Q: An arginine on one of the target's helices hydrogen-bonds to the backbone of an antibody loop. The target is small ribosomal subunit protein uS15 from Coxiella burnetii, and the binder is an Fv.

Target: MSLASAETAKIVKEYQLGKDDTGSPEVQVAILTAKIIKLTDHMKAHKHDHHSRRGLLRMVSQRRKLLNFLKRNDLQRYLKLIERLGLRS

Starting Fv: VH: EVQLVESGGGLVQPGGSLKLSCAASGFLIMLYGMNWVRQAPGKGLEWVARIESIIYFEDTYYADSVKDRFTISRDDSKNTAYLQMNNLKTEDTAVYYCARQEFNKRYKDDYWGQGTLVTVSS VL: QTVVTQEPSLTVSPGGTVTLTCGSSTGAVTGGNYANWVQQKPGQAPRGLIGSTSNRFSGTPARFSGSLLGGKAALTLSGVQPEDEAEYYCLLRYSGKDVFGGGTKLTVL

Predicted structure:
């Protein structure tokens, strides 16, 4: 499931760590989270779409790897990110 | 058609264990938070536990009255949620419902099973 | 230890209007507590009516509305029907945990 260019640019601007940051864990996780939510909404309406199910599982795994990397290397950045994204209840 | 069917209830002695199942059909449980809610005979509803969707890392939450004794889980390949109940007490006697509840969704659907009775008695 | 309080019982005439309230021992109820309203008729499983304060679930009649009123969650029934006679529970979320109120028995006479 893809995001429009404007949606992606908005997310990069909101989560970038600095002007030149396009690939930090924060930016990548934020983009993945938006894609995951969008794909989940699609799948709720189209429950027979097995291709989307595989795509969802791939993105969830990718996001988990990035979050685990961030947690190991900077716990405070990790905690702040999951709070900002609403992934911690 | 969305359906939730609970099973695994029965009579058990205090200190015993039971595992409840909630078989879902008509939707993919991996996309939703799933809840267990109980109702003691003649009493009101009591929330027991929740397991979040895959989006929210399948995080789990428990009522204080059951924490460390009950474990909620799910098997997305079987489209089924579970409640493992250990060290059961007489006050755990209730009808146990599973429910798909969505607190902040555009698609506002709430589904409940018919319940399974758990009796904890000597 | 959060206590969620509802009127134990209320009576309304058919066609009338009634408001059920849902208060919290921790303070004012806000949108951040995601008030849910659940209906249960005798001998039946519960049925969700409203989530996230005011969002009617699919199949919930338009006569049911949810709001925040005076620091409480509120369920308003306008044009009450005999089949609305039931027990109504509110459910509030605090720090990821959910707490039911004691329920309001609505009698339609």
């Amino acid at each position: 499931m893809s995001l429009a260019s404007a949606e992606t640019a908005k997310i990069v601007k909101e989560y970038q760590l600095g002007k030149d940051d396009t690939g930090s864990p924060e930016v990548q996780v934020a983009i993945l989270t938006a894609k995951i939510i969008k794909l989940t909404d699609h799948m709720k309406a189209h429950k027979h779409d097995h291709h989307s199910r595989r795509g969802l599982l791939r993105m969830v795994s990718q996001r988990r790897k990035l979050l685990n990397f961030l947690k190991r290397n900077d716990l405070q950045r990790y905690l702040k990110l999951i709070e900002r994204l609403g992934l911690r209840s | 058609e969305v359906q939730l069917v609970e099973s695994g209830g029965g009579l058990v002695q205090p200190g015993g264990s039971l595992k409840l199942s909630c078989a879902a059909s008509g939707f993919l449980i991996m996309l939703y938070g799933m809840n267990w809610v109980r109702q003691a005979p003649g009493k009101g509803l009591e929330w027991v536990a929740r397991i979040e969707s895959i989006i929210y890392f399948e995080d789990t939450y428990y009522a204080d009255s059951v924490k460390d004794r009950f474990t909620i889980s799910r098997d997305d390949s079987k489209n089924t949620a579970y409640l493992q109940m250990n060290n059961l007490k007489t006050e755990d006697t209730a009808v146990y419902y599973c429910a798909r509840q969505e607190f902040n969704k555009r698609y506002k659907d709430d589904y409940w099973g018919q319940g399974t009775l758990v009796t904890v008695s000597s | 230890q959060t206590v969620v309080t509802q009127e134990p019982s209320l009576t309304v005439s058919p066609g009338g209007t009634v408001t059920l309230t849902c208060g919290s021992s921790t303070g004012a109820v806000t949108g951040g507590n995601y008030a849910n309203w659940v209906q249960q008729k005798p001998g039946q499983a519960p049925r969700g009516l409203i989530g996230s304060t005011s969002n009617r679930f699919s199949g919930t009649p338009a006569r049911f509305s949810g709001s925040l009123l005076g620091g409480k969650a509120a369920l308003t029934l306008s044009g009450v029907q005999p089949e609305d006679e039931a027990e109504y529970y509110c459910l509030l979320r605090y720090s990821g945990k959910d707490v039911f109120g004691g329920g309001t028995k609505l009698t339609v006479l």

What surrounds that arginine?

A: That is R63, amid hydrophobic patches and other basic residues, all contacted by the heavy chain. Binder residues carry H: or L:, target residues have no prefix, and numbering is sequential along each chain. These structures and binding effects, however plausible, are computed and not measured.

Q: Is H:F27→Q/H:Y32→E/H:F57→Y/H:K105→M likely to make the binder stickier?

A: No, it is predicted to be less sticky, with some doubt. H:E32 trades packing against K44 for a salt bridge, H:Y57 leaves L87 for V60 and R64, and H:L31 loses M43 and K44. The lost packing may outweigh the new polar contacts.

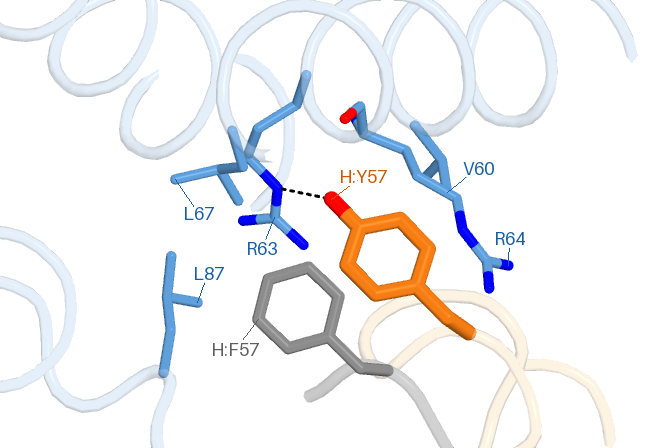
H:F57→Y near V60, R63, R64, L67 and L87, with the old side chain gray, the new orange and the target blue. Only one of the repeated predictions is pictured each time, with dashes for its possible hydrogen bonds; only those that persist from model to model count as bonds in the text.

Q: What does H:M30→Y/H:I55→Q/H:Y56→S/L:S95→L do to binding strength?

A: Predicted strength is about the same, so the start remains the parent. The pose shifts, H:Q55 gives up I36 and T40, and H:S56 loses L87. A hydrogen bond from H:Y30 to H50 and a salt bridge from H:D59 to R64 may compensate.

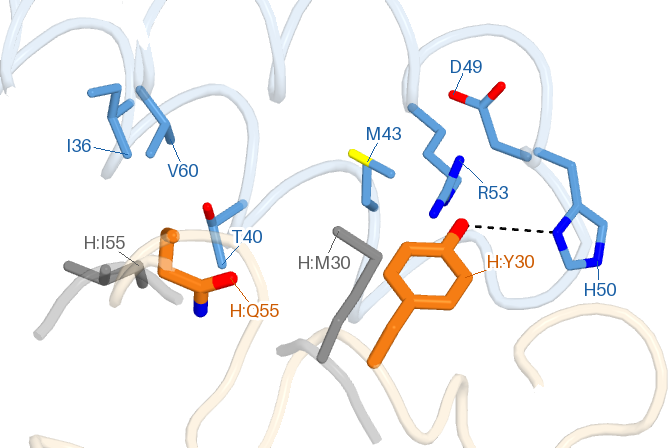
H:I55→Q and H:M30→Y with I36, T40, M43, H50 and R53.

Q: Should we expect H:R106→K to improve the binder?

A: Yes, improvement is expected, and this variant becomes the parent. Lysine keeps the salt bridge to D41, and H:Y107 gains a hydrogen bond there, although H:L31 loses T40. The smaller cation may let both neighbors reach the carboxylate.

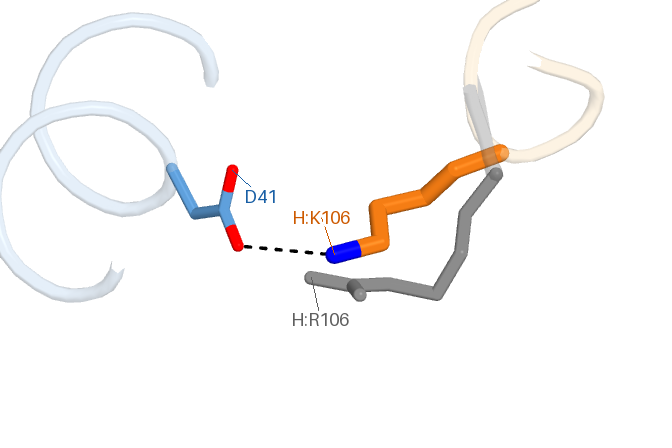
H:R106→K beside D41.

Q: Is H:Y32→W/H:Y56→F likely to be stickier?

A: No, the prediction is less sticky. The new rings still lie against K44 and L87, respectively, so the contacts leave the decline unexplained.

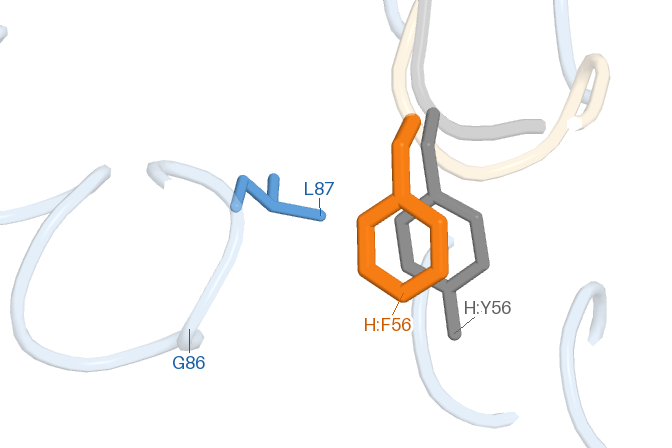
H:Y56→F beside G86 and L87.

Q: How does H:Y56→R/H:K106→R affect binding?

A: Computed binding hardly changes. H:R56 keeps L87 and adds hydrogen bonds to the backbone of G86 and R88. Such gains may offset the return to H:R106, which again comes without the bond from H:Y107 to D41.

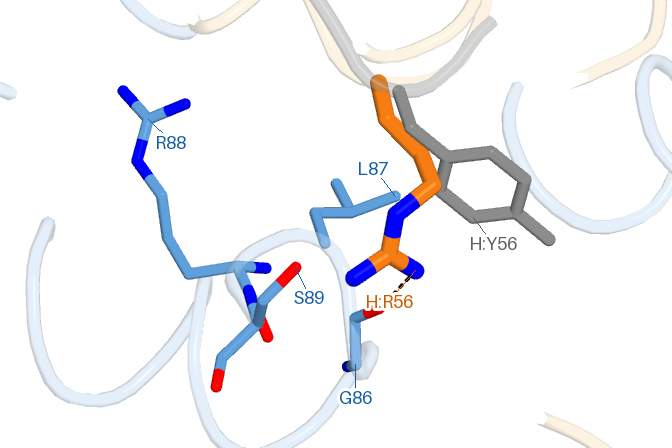
H:Y56→R alongside G86, L87, R88 and S89.

Q: If we introduce H:L28→D/H:F57→M, should the binder improve?

A: Yes, a slight improvement is expected, and both mutations carry forward. H:L28 only grazes M43, whereas aspartate forms a salt bridge with R53. H:M57 retains L67 and L87 but releases R63 and S89. The charge pair plausibly helps, though neither mutation is tested alone.

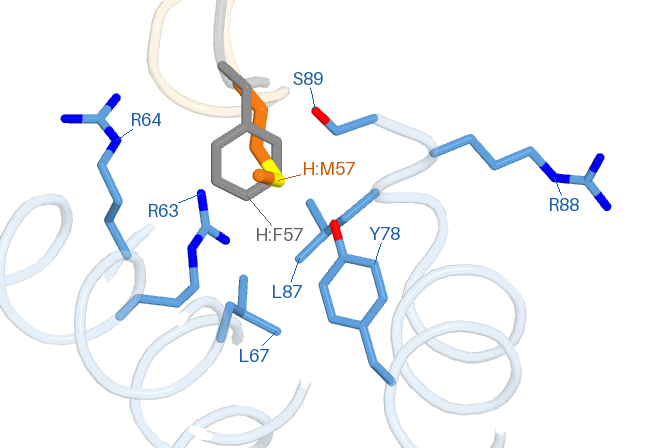
H:F57→M among R63, L67, L87 and S89.

Q: Would H:M30→F make it stickier?

A: No, it is modelled as less sticky. The ring keeps R53 but exchanges L57 for M43. A nonaromatic chain that reaches L57 seems a better fit.

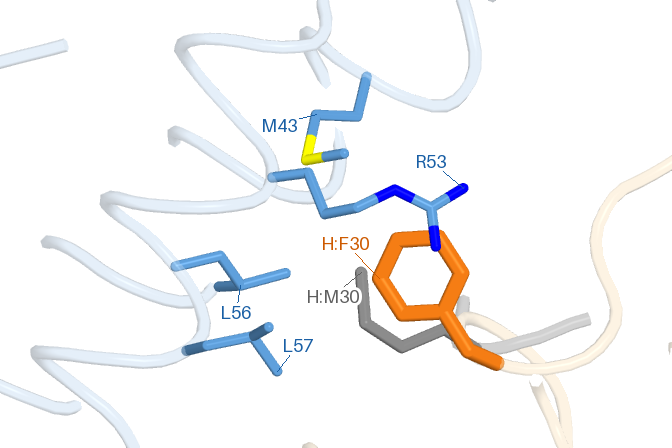
H:M30→F with M43, R53, L56 and L57.

Q: What is the impact of H:E52→N/H:I54→V/H:K105→P/L:N55→I?

A: Predicted binding is essentially unaffected. H:N52 just reaches S89, H:V54 loosens the contact with V60, and the other two positions stay clear of the target. New polar contacts elsewhere, including H:E102 with K44, bring no net gain.

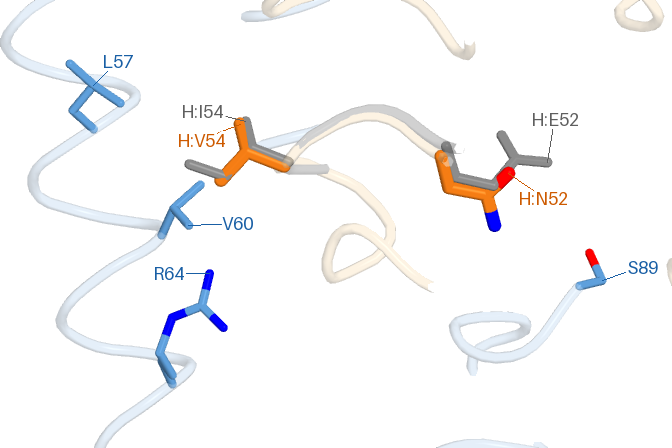
H:I54→V and H:E52→N with L57, V60, R64 and S89.

Q: Should we expect more from H:M30→I/H:E52→N/H:I54→V/H:I55→V?

A: Yes, expect improvement, and this becomes the parent. H:I30 keeps R53 and L57, while H:N52 gains a hydrogen bond to the S89 backbone. H:V54 adds L56 and bonds to R63 through its own backbone, and H:V55 moves from I36 to I37. Compact branched side chains may seat the loops better. The mutations at H:52 and H:54 also occur in the previous, neutral variant, so context appears to matter.

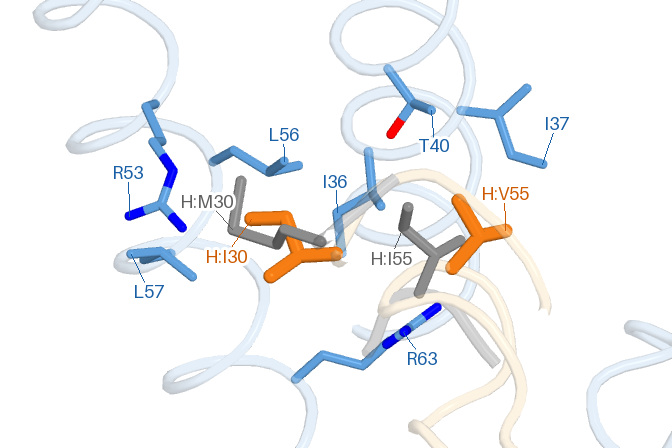
H:I55→V and H:M30→I with I36, I37, T40, R53, L57 and R63.

Q: Is H:Y32→M/H:M57→W/H:K106→N/H:Y107→D likely to add stickiness?

A: No, it is predicted to be far less sticky. Both bonds to D41 vanish, as does tyrosine packing against K44, though H:D107 pairs with that lysine. H:W57 leaves L87 and spreads over V60, R63 and R64 in a shifted pose. No single mutation can be blamed.

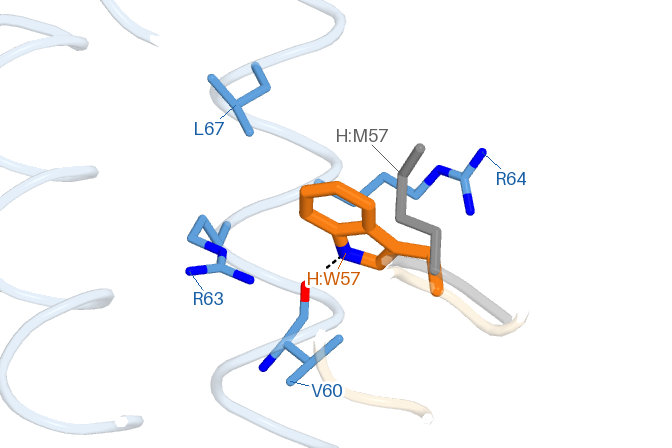
H:M57→W near V60, R63, R64 and L67, with the old binder laid onto the new pose.

Q: How does binding respond to H:E58→W?

A: Predicted strength decreases. Tryptophan rests against V60 but forfeits the salt bridge to R64, suggesting that charge is worth more here than added hydrophobic surface.

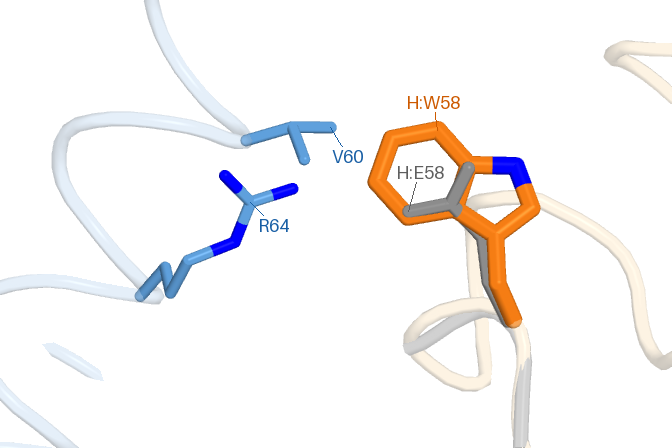
H:E58→W beside V60 and R64.

Q: Would H:L31→E/H:V54→W be an improvement?

A: No, expect a large decline. No reliable pose emerges, so the new contacts are unknown. In the parent, H:L31 sits against T40, M43 and K44, and H:V54 against L56 and V60. Burying a charge or crowding in a large ring could disrupt that fit.

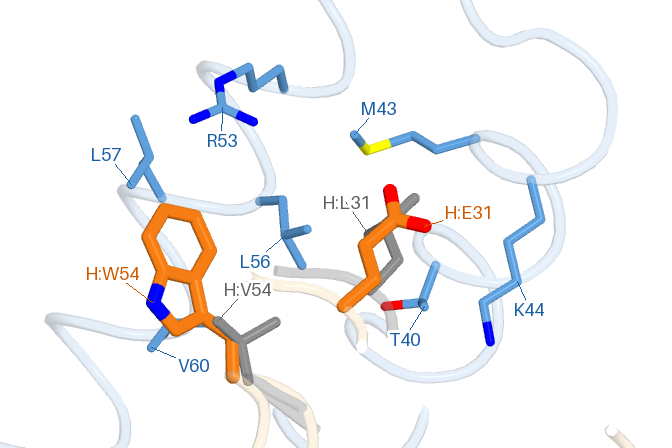
H:V54→W and H:L31→E with T40, M43, K44, L56 and V60.

Q: Might H:I30→M/H:V54→I/H:M57→L/H:E58→D be stickier?

A: No, predicted stickiness is about unchanged. These conservative mutations preserve most contacts, including the salt bridge to R64. H:L57 loses L87 and H:Y107 loses D41, perhaps balanced by H:D59 reaching R88 and S89.

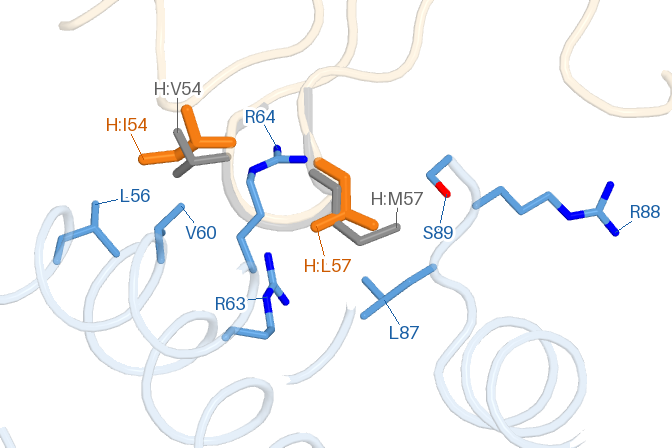
H:M57→L and H:V54→I with L56, V60, R63, R64 and L87.

Q: What effect does H:R50→T/H:E58→V have?

A: Computed binding weakens. Neither residue at H:50 steadily touches the target, while valine merely brushes R64 and H:Y107 loses its bond to D41. This again suggests that H:58 needs an acid, though H:50 could act indirectly.

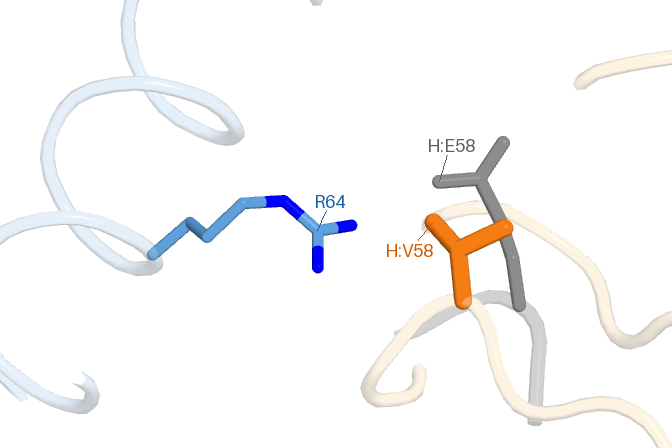
H:E58→V beside R64.

Q: With H:G26→M/H:Y32→Q, should the binder improve?

A: No, a steep decline is expected. The glycine's backbone bond to K47 and the tyrosine's packing against K44 both disappear. H:L31 also loses M43 and H:V55 loses T40, so the disturbance seems to spread beyond CDR-H1.

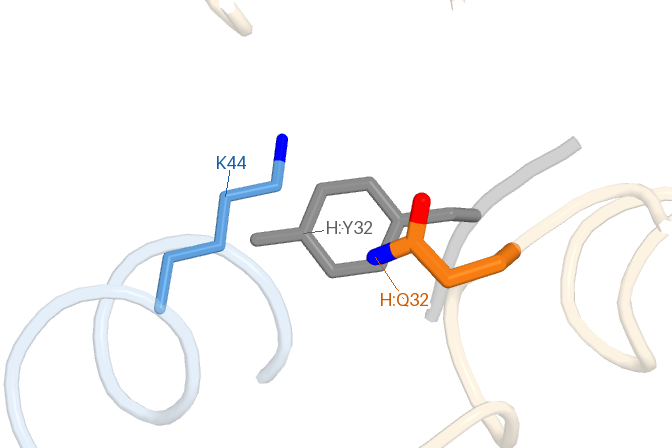
H:Y32→Q beside K44.

Q: Is H:D28→E/H:I30→M/H:V54→I/H:E58→D likely to stick better?

A: No, it is predicted to stick less well. Both salt bridges survive, but H:E28 no longer packs against R53, and H:I54 loses L56. The other three mutations are tolerated alongside H:M57→L, so the longer acid at H:28 is a suspect, without being isolated.

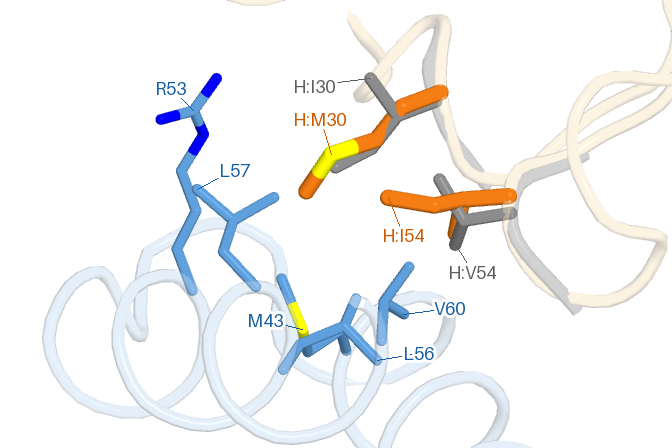
H:V54→I and H:I30→M with R53, L56, L57 and V60.

Q: Which design comes out best overall?

A: The one combining H:L28→D/H:M30→I/H:E52→N/H:I54→V/H:I55→V/H:F57→M/H:R106→K. It is predicted to bind far better than the start, with moderate confidence in its interface.

Its sequence: VH: EVQLVESGGGLVQPGGSLKLSCAASGFDIILYGMNWVRQAPGKGLEWVARINSVVYMEDTYYADSVKDRFTISRDDSKNTAYLQMNNLKTEDTAVYYCARQEFNKKYKDDYWGQGTLVTVSS VL: QTVVTQEPSLTVSPGGTVTLTCGSSTGAVTGGNYANWVQQKPGQAPRGLIGSTSNRFSGTPARFSGSLLGGKAALTLSGVQPEDEAEYYCLLRYSGKDVFGGGTKLTVL

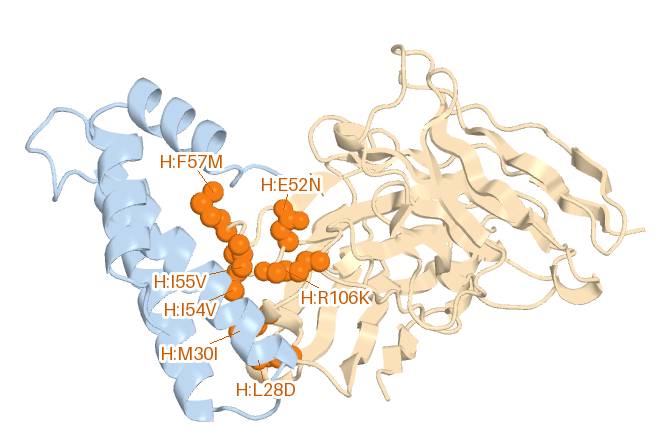
The final complex, with the target pale blue, the binder pale orange and side chains that differ from the start as orange spheres.

Q: What does this target want from a binder?

A: The predictions favor moderately sized hydrophobic side chains along the helices: H:I30 on L57, H:L31 on T40 and M43, H:V54 on L56 and V60, H:V55 on I37, and H:M57 on L67. The backbones of both valines engage R63, while H:N52 and H:Y56 meet the target's tail.

Around that core, they favor complementary charges: aspartate at H:28 for R53, an acid at H:58 for R64, and lysine at H:106 for D41, supported by H:Y107. They also favor keeping H:G26 by K47 and H:Y32 against K44.

They disfavor phenylalanine at H:30 and losing the acid at H:58. Tryptophan at H:54 or H:57, a charge at H:31 and replacing H:Y32 also look risky, though that evidence comes only from combined mutations.